The target is ribosome maturation factor RimM, from unclassified Gammaproteobacteria.

Target sequence: MGRSATGEPSAPAGSGGRAVTLGRIAGPFGVRGWVKVKSYTDPREGILRYRAWHVDVPRAGSRILEPLEGRLHGEFVVARLAGVEDRDAASSLAHCEITVPRADLPPPGEGRYYWTDLEGLEVVTTDGHLLGRLDHFVDTPANPVMVVVGERERWLPMVPRHLRQVDLERGRIVVDWDPEF

Starting binder: RERERERERMRRELLEKMFELMLEEREEEDEEEVMREVEGMKEALMEYMRTGRRKRGLKAVDIQ

Backbone model:
Amino acid sequence: MGRSATGEPSAPAGSGGRAVTLGRIAGPFGVRGWVKVKSYTDPREGILRYRAWHVDVPRAGSRILEPLEGRLHGEFVVARLAGVEDRDAASSLAHCEITVPRADLPPPGEGRYYWTDLEGLEVVTTDGHLLGRLDHFVDTPANPVMVVVGERERWLPMVPRHLRQVDLERGRIVVDWDPEF
Amino acid sequence: RERERERERMRRELLEKMFELMLEEREEEDEEEVMREVEGMKEALMEYMRTGRRKRGLKAVDIQ
């Protein structure tokens, strides 16, 4: 369940309207309304720079939460949220995913691309062969591996030798790759 | 069930071919450093095959 809802909506990269998951509220921390957050940002405390956390609270609907302060705590980030003042209120937020609109993400930097922007793109060789679409990444200590699904599954390491171009406008990733491999 | 066994067999073949490719492409580099990186990649892919688990994260890649 780690991909956007792209079975039906393989949104073009860079769409500002799609939601991007930044983390998940794991539960309350203490008795004054702080929450433990499993952050997916790097560094983990970077989630605190987002001032409007979107969550869907069971039975209560969508909310926007504002972190007022926070810090690292073990594998979690602990955060104080505006209007969440006691443990019962914090507990009601447990297990909620924290999302923001894609447009809220900072620019990734020149020559860099978020994984969420690349998933769903066509992967074509420099000779014009369509290998398939990028379904997801597998993270590794060295380089991520693209899992590309076409007529068959292919695994391509994301290294400069093979990765030639990302064309977000046309929705394609161009690779130097033997289509028979 | 047959499709799952076939997929697993195909993935093991992909893993082997990828390691051969990575080693061939980097044979002129420091052998110990290359082997460490390739073995780390192998372990990560084997764990992925075993669990099907995707790591979650807001990650970016450098294309330059």

All structures and binding changes here come from a computational model assessing predicted interfaces, with nothing measured.

## Serine at 25

What happens when the binder's first helix changes Glu25 to Ser? The mutation is predicted to destabilize the complex. Glutamate forms a salt bridge with the target's Arg161 and a hydrogen bond with its His162. Serine, short and uncharged, only brushes the target's Val159 and Arg161, probably leaving too little in their place. The starting design remains the current lead.

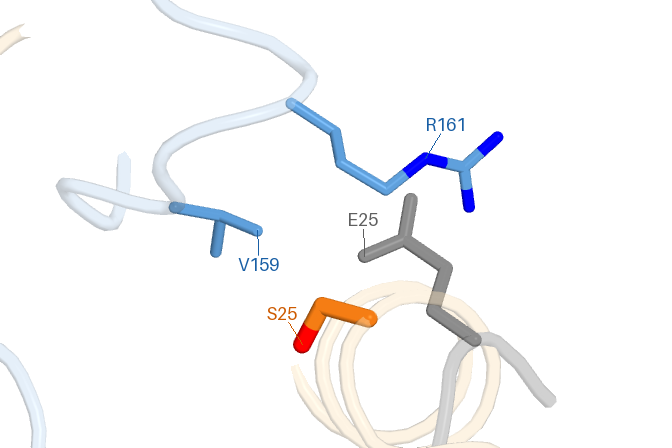
Glu25 to Ser near the target's Val159 and Arg161 (blue), with the old side chain (gray) overlaid on the pose of the new one (orange). Here and below, any dashes link polar atoms that lie close in one sampled model; the description keeps to bonds found in a majority of the models.

## Positions 25 and 37

How about Glu25 to Lys, with Glu37 to Leu in the second helix? The prediction is a strongly destabilized complex, so neither is kept. The model cannot place this variant reliably, leaving no new contacts to read. Lysine could repel the target's Arg161, while Glu37 only grazed its Ala142, but the two effects are not separated.

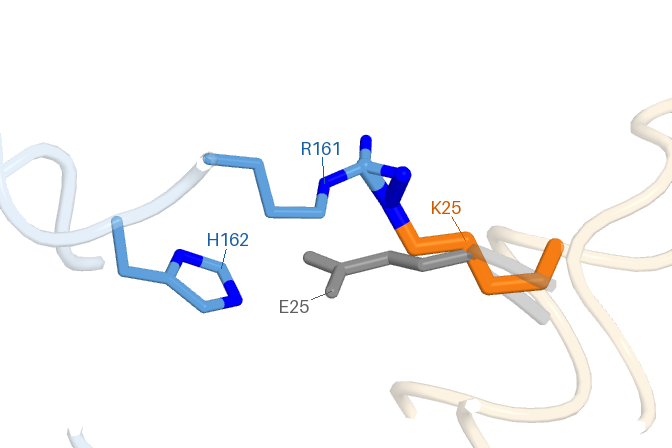
Glu25 to Lys, with the target's Arg161 and His162.

## Second helix and tail

Can the binder take Leu45 to Gln in its second helix and Lys59 to Ile in its extended tail? Together they are predicted to destabilize the complex severely and are dropped. Again the binding geometry is uncertain. Leu45 lay against the target's Val138, Val145 and Trp155, a greasy patch ill suited to glutamine, and isoleucine cannot replace Lys59's salt bridge to the target's Asp139. Either could matter.

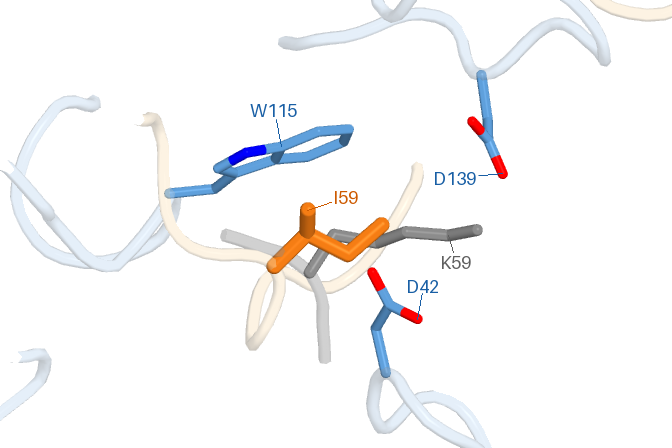
Lys59 to Ile, with the target's Asp42, Trp115 and Asp139.

## Positions 14, 37 and 54

What do Leu14 to Ile, Glu37 to Gln and Arg54 to Tyr do together? Predicted stability is essentially unchanged, and the current lead stays. Each keeps its target partner: Ile14 in the first helix meets Trp155, Gln37 skims Ala142, and Tyr54, in the loop after the second helix, rests on His136.

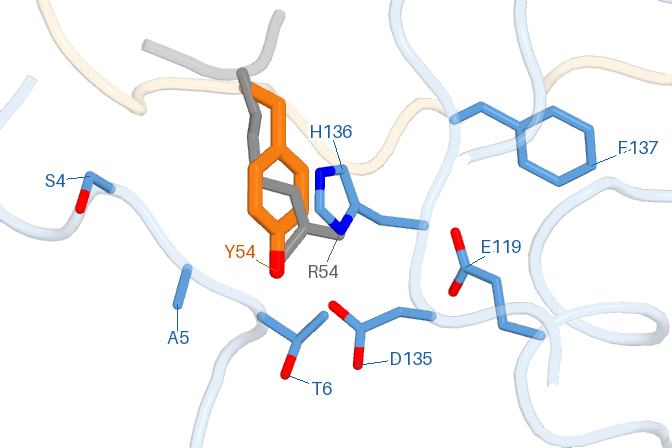
Arg54 to Tyr, with target residues including Asp135, His136 and Phe137.

## Three shorter side chains

What follows from Arg7 to Asp and Glu25 to Asp in the first helix, plus Leu58 to Ala in the tail? This variant is predicted to destabilize the complex and is set aside. Asp25 keeps the salt bridge to the target's Arg161 but loses its His162. Ala58 gives up leucine's packing on the target's Thr41 and Leu105, and position 7 loses a faint touch on its Glu153. Shorter reach is a plausible explanation.

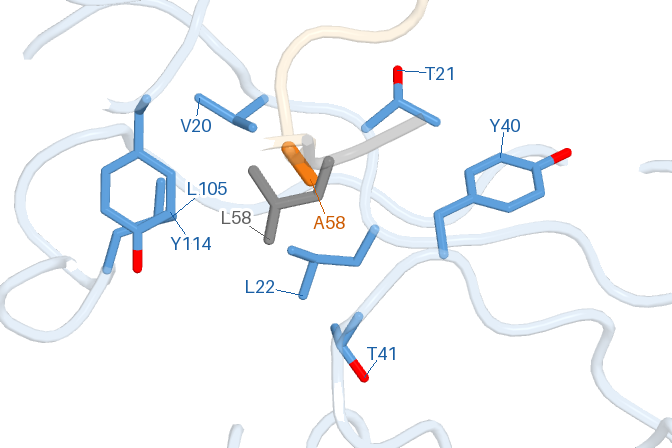
Leu58 to Ala, with target residues including Tyr40, Thr41 and Leu105.

## Positions 37 and 59

How does Glu37 to Trp fare alongside Lys59 to Gln? The model predicts a less stable complex, leaving the current lead in place. Trp37 settles on the target's Ala142. Gln59 retains the backbone hydrogen bond to the target's Trp115 but loses the salt bridge to its Asp139. The binder's Lys55 takes over that bridge, so the contacts do not clearly explain the result.

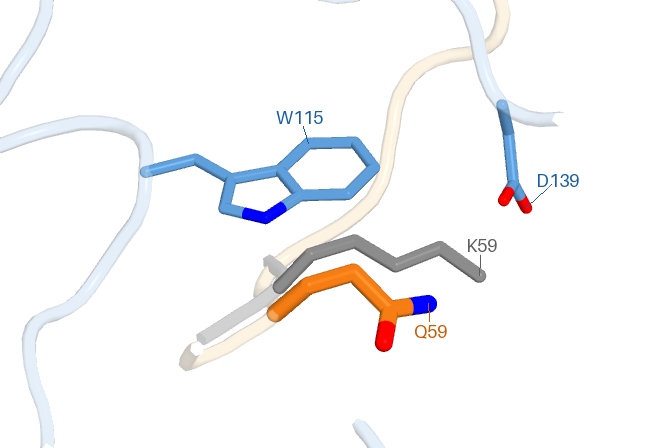
Lys59 to Gln, with the target's Trp115 and Asp139.

## Tyrosine at 22

What does Met22 to Tyr do in the first helix? It is predicted to stabilize the complex, and this variant becomes the current lead. Methionine packed on the target's Pro157. Tyrosine keeps that contact, extends to its Val159 and hydrogen-bonds with its Asn143. A ring with a polar tip seems well matched to a hydrophobic patch with a polar edge.

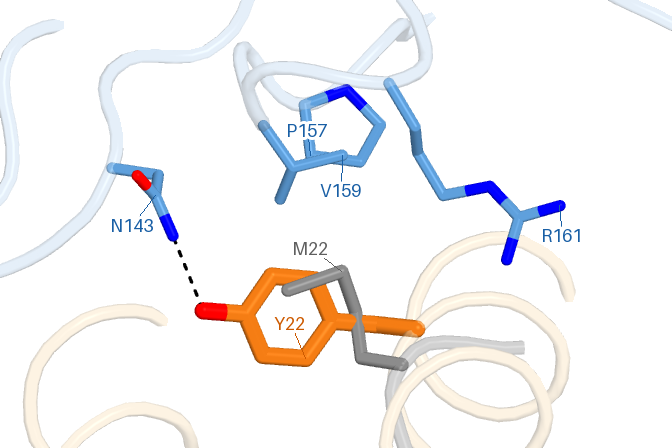
Met22 to Tyr, with the target's Asn143, Pro157, Val159 and Arg161.

## Positions 56 and 63

Do Arg56 to Lys and Ile63 to Val, both in the tail, make a difference? Predicted stability holds about level, and neither is adopted. Lysine rests on the target's Tyr40 as arginine did. Valine preserves the backbone bond to the target's Gly111 and packing on its Tyr113 and Leu163, while trading Val166 for Arg164.

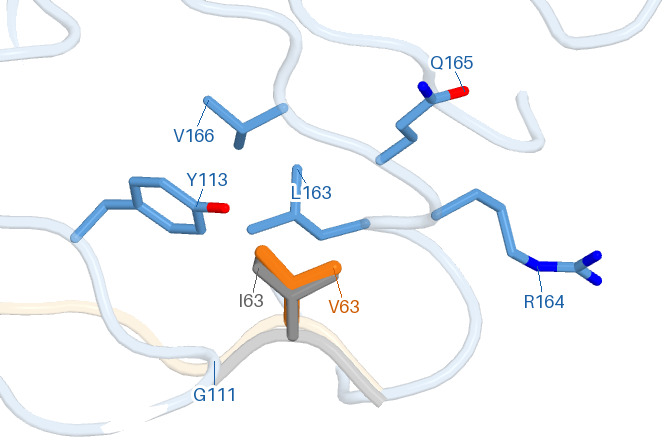
Ile63 to Val, with target residues including Tyr113, Leu163, Arg164 and Val166.

## Neighbors in the first helix

What comes of Leu21 to Met with Tyr22 to His? A large destabilization is predicted, so the current lead stands. Met21 still contacts the target's Trp177 and Phe181. His22, however, loses the hydrogen bond to the target's Asn143 and hardly reaches its Pro157 and Val159. The smaller, more polar ring is the likelier cause, though it is not tested alone.

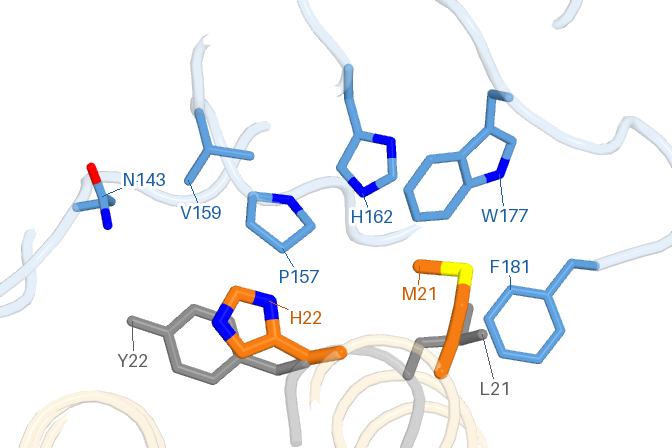
Leu21 to Met and Tyr22 to His, with target residues including Asn143, Pro157, Trp177 and Phe181.

## Positions 11, 25 and 59

How does the complex respond to Arg11 to Asn, Glu25 to Asn and Lys59 to Trp? The trio is predicted to destabilize it and is discarded. Asn11, in the first helix, loses the salt bridge to the target's Glu153, and Asn25 loses the bond to its His162. Trp59 adds packing on the target's Tyr40 but forfeits the Asp139 bridge. The binder also shifts, making blame hard to assign.

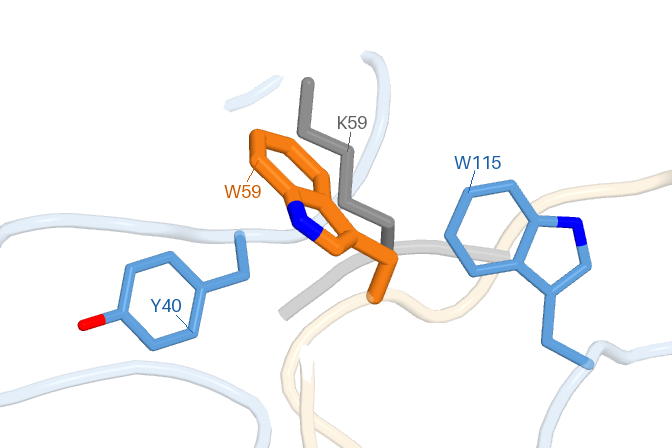
Lys59 to Trp near the target's Tyr40 and Trp115, with the old binder overlaid on the new pose.

## Tyrosine at 26

What about Arg26 to Tyr in the first helix? This mutation is predicted to destabilize the complex and is not retained. Arginine only grazed the target's Asn143, and tyrosine only grazes its Arg161, which explains little. The cost may be indirect, since the binder's Met41 and Val61 lose their packing on the target's Asn143 and Leu163, respectively.

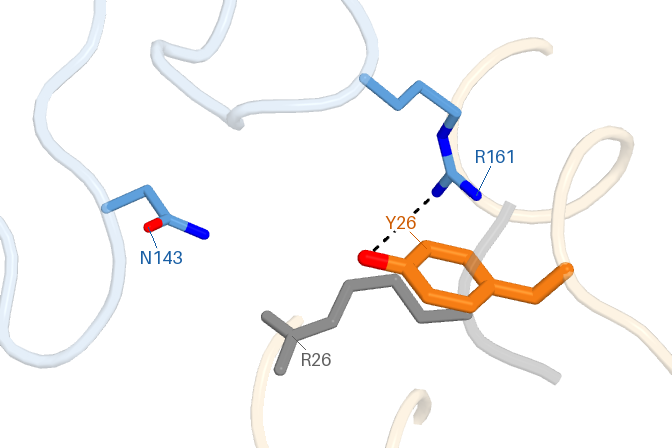
Arg26 to Tyr, with the target's Asn143 and Arg161.

## Positions 25 and 58

Where do Glu25 to Gln and Leu58 to Gly take the design? They lower the complex's predicted stability, so the current lead stays. Gln25 touches the target's His162 without hydrogen-bonding to it. Gly58 loses packing on the target's Thr41 and Leu105, along with a backbone bond to its Tyr40. As with alanine, removing leucine's bulk may loosen the tail.

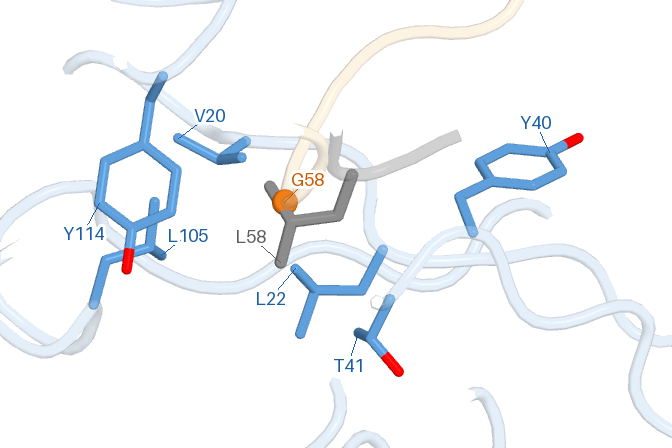
Leu58 to Gly, with target residues including Tyr40, Thr41, Leu105 and Tyr114.

## A mutation in each helix

What is the effect of Leu14 to Lys with Ala44 to Tyr? Destabilization is predicted, and both are left behind. Tyr44 spreads over the target's Val138 through Pro141, where alanine met only Thr140. But Lys14 scarcely contacts the target's Glu153 and Trp155, which leucine packed against, and the binder's Arg11 loses both too. New contact on one helix apparently cannot offset losses on the other.

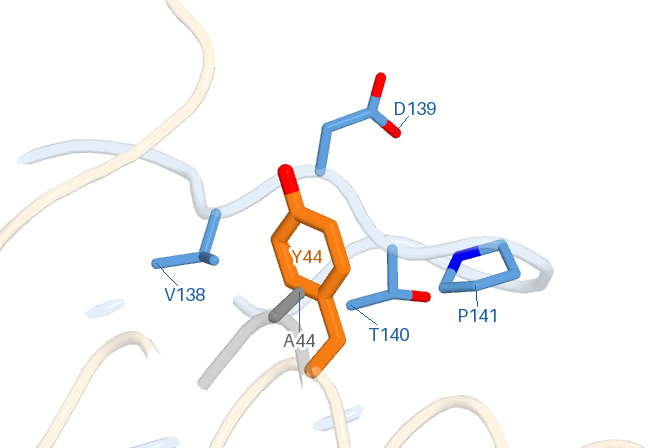
Ala44 to Tyr, with the target's Val138, Asp139, Thr140 and Pro141.

## Positions 57 and 61

What happens with Gly57 to Val in the tail and Val61 to Ser in its short strand? The pair is predicted to stabilize the complex and gives a new current lead. Val57 packs on the target's Trp115, which glycine only brushed. Ser61 exchanges packing on the target's Trp115 and Leu163 for a hydrogen bond to Trp115, keeping the backbone pairing with its Tyr113. The two may complement each other around that tryptophan.

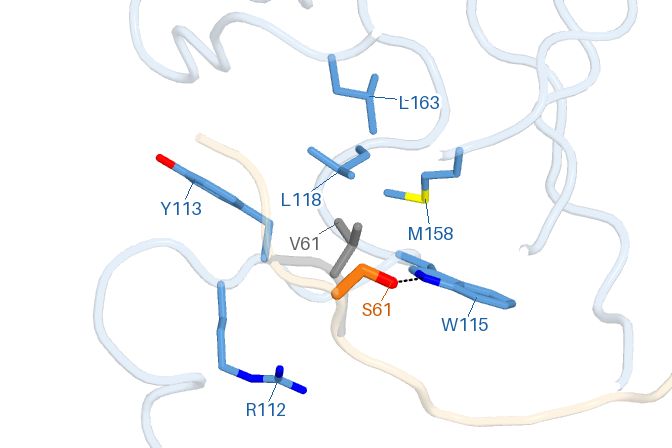
Val61 to Ser, with target residues including Tyr113, Trp115, Met158 and Leu163.

## Positions 11 and 54

How do Arg11 to Ser and Arg54 to Gln play out? The complex is predicted to be sharply destabilized, and the current lead keeps both arginines. Ser11 loses the salt bridge to the target's Glu153 and packing on its Trp155. Gln54 gains a hydrogen bond to the target's His136 but drops one to its Phe137 backbone. Both long, positive side chains go at once, so their shares are unknown.

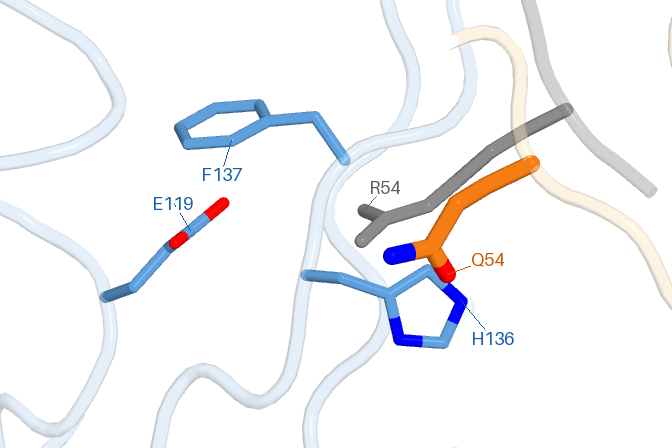
Arg54 to Gln, with the target's Glu119, His136 and Phe137.

## Positions 10, 25 and 62

What results from Met10 to Lys and Glu25 to Leu in the first helix, with Asp62 to Gly in the strand? This variant is predicted to stabilize the complex and becomes the current lead. Position 10 has no lasting target contact either way, and Gly62 surrenders a salt bridge to the target's Arg112. Leu25 gives up the Arg161 bridge but packs on the target's Val159, His162 and Trp177, with backbone hydrogen bonds to Arg161 and His162. Hydrophobic packing may thus substitute for charge here, although no variant isolates it.

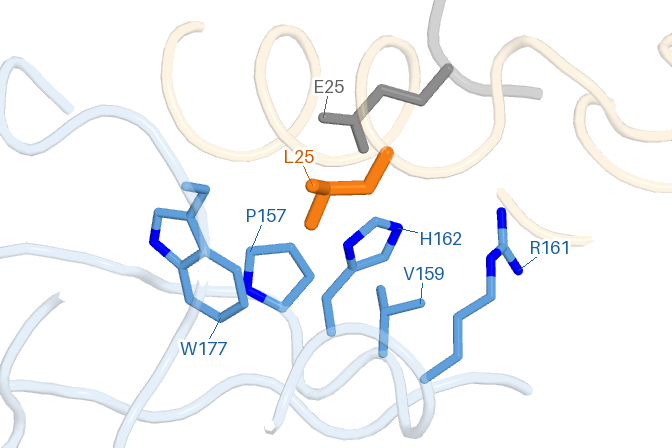
Glu25 to Leu, with the target's Pro157, Val159, Arg161, His162 and Trp177.

## What the predictions favor

That last variant is the best overall, with a confidently modelled interface and far greater predicted stability than the start. It carries Lys10, Tyr22, Leu25, Val57, Ser61 and Gly62.

Final binder: RERERERERKRRELLEKMFELYLELREEEDEEEVMREVEGMKEALMEYMRTGRRKRVLKASGIQ

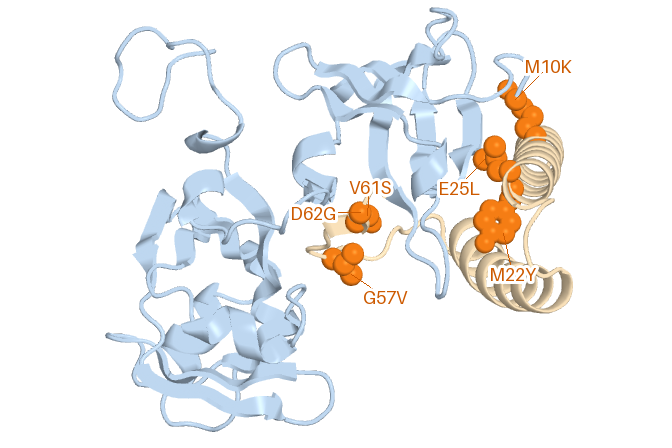
The final complex, with the target pale blue, the binder pale orange and the side chains that differ from the start as orange spheres.

The predictions favor hydrophobic cover over the target's Val138, Val145, Trp155 and Pro157, supplied by binder positions 14, 15, 18, 45, 48 and 49, with Leu21 against the target's Trp177 and Phe181. Tyrosine at 22 has the clearest individual support. Position 25 seems to suit leucine for packing or glutamate for polar bonds, while every variant with a neutral polar residue, aspartate or lysine there fares worse.

In the tail, the model favors backbone pairing from binder positions 59, 61 and 63, Val57 and Ser61 together at the target's Trp115, a bulky hydrophobic residue at 58, and lysine at 59 facing the target's Asp139. Changes to avoid include shortening Arg11 or Leu58, putting polar residues at 14 or 45, histidine at 22 and tyrosine at 26, though only the last is tested alone.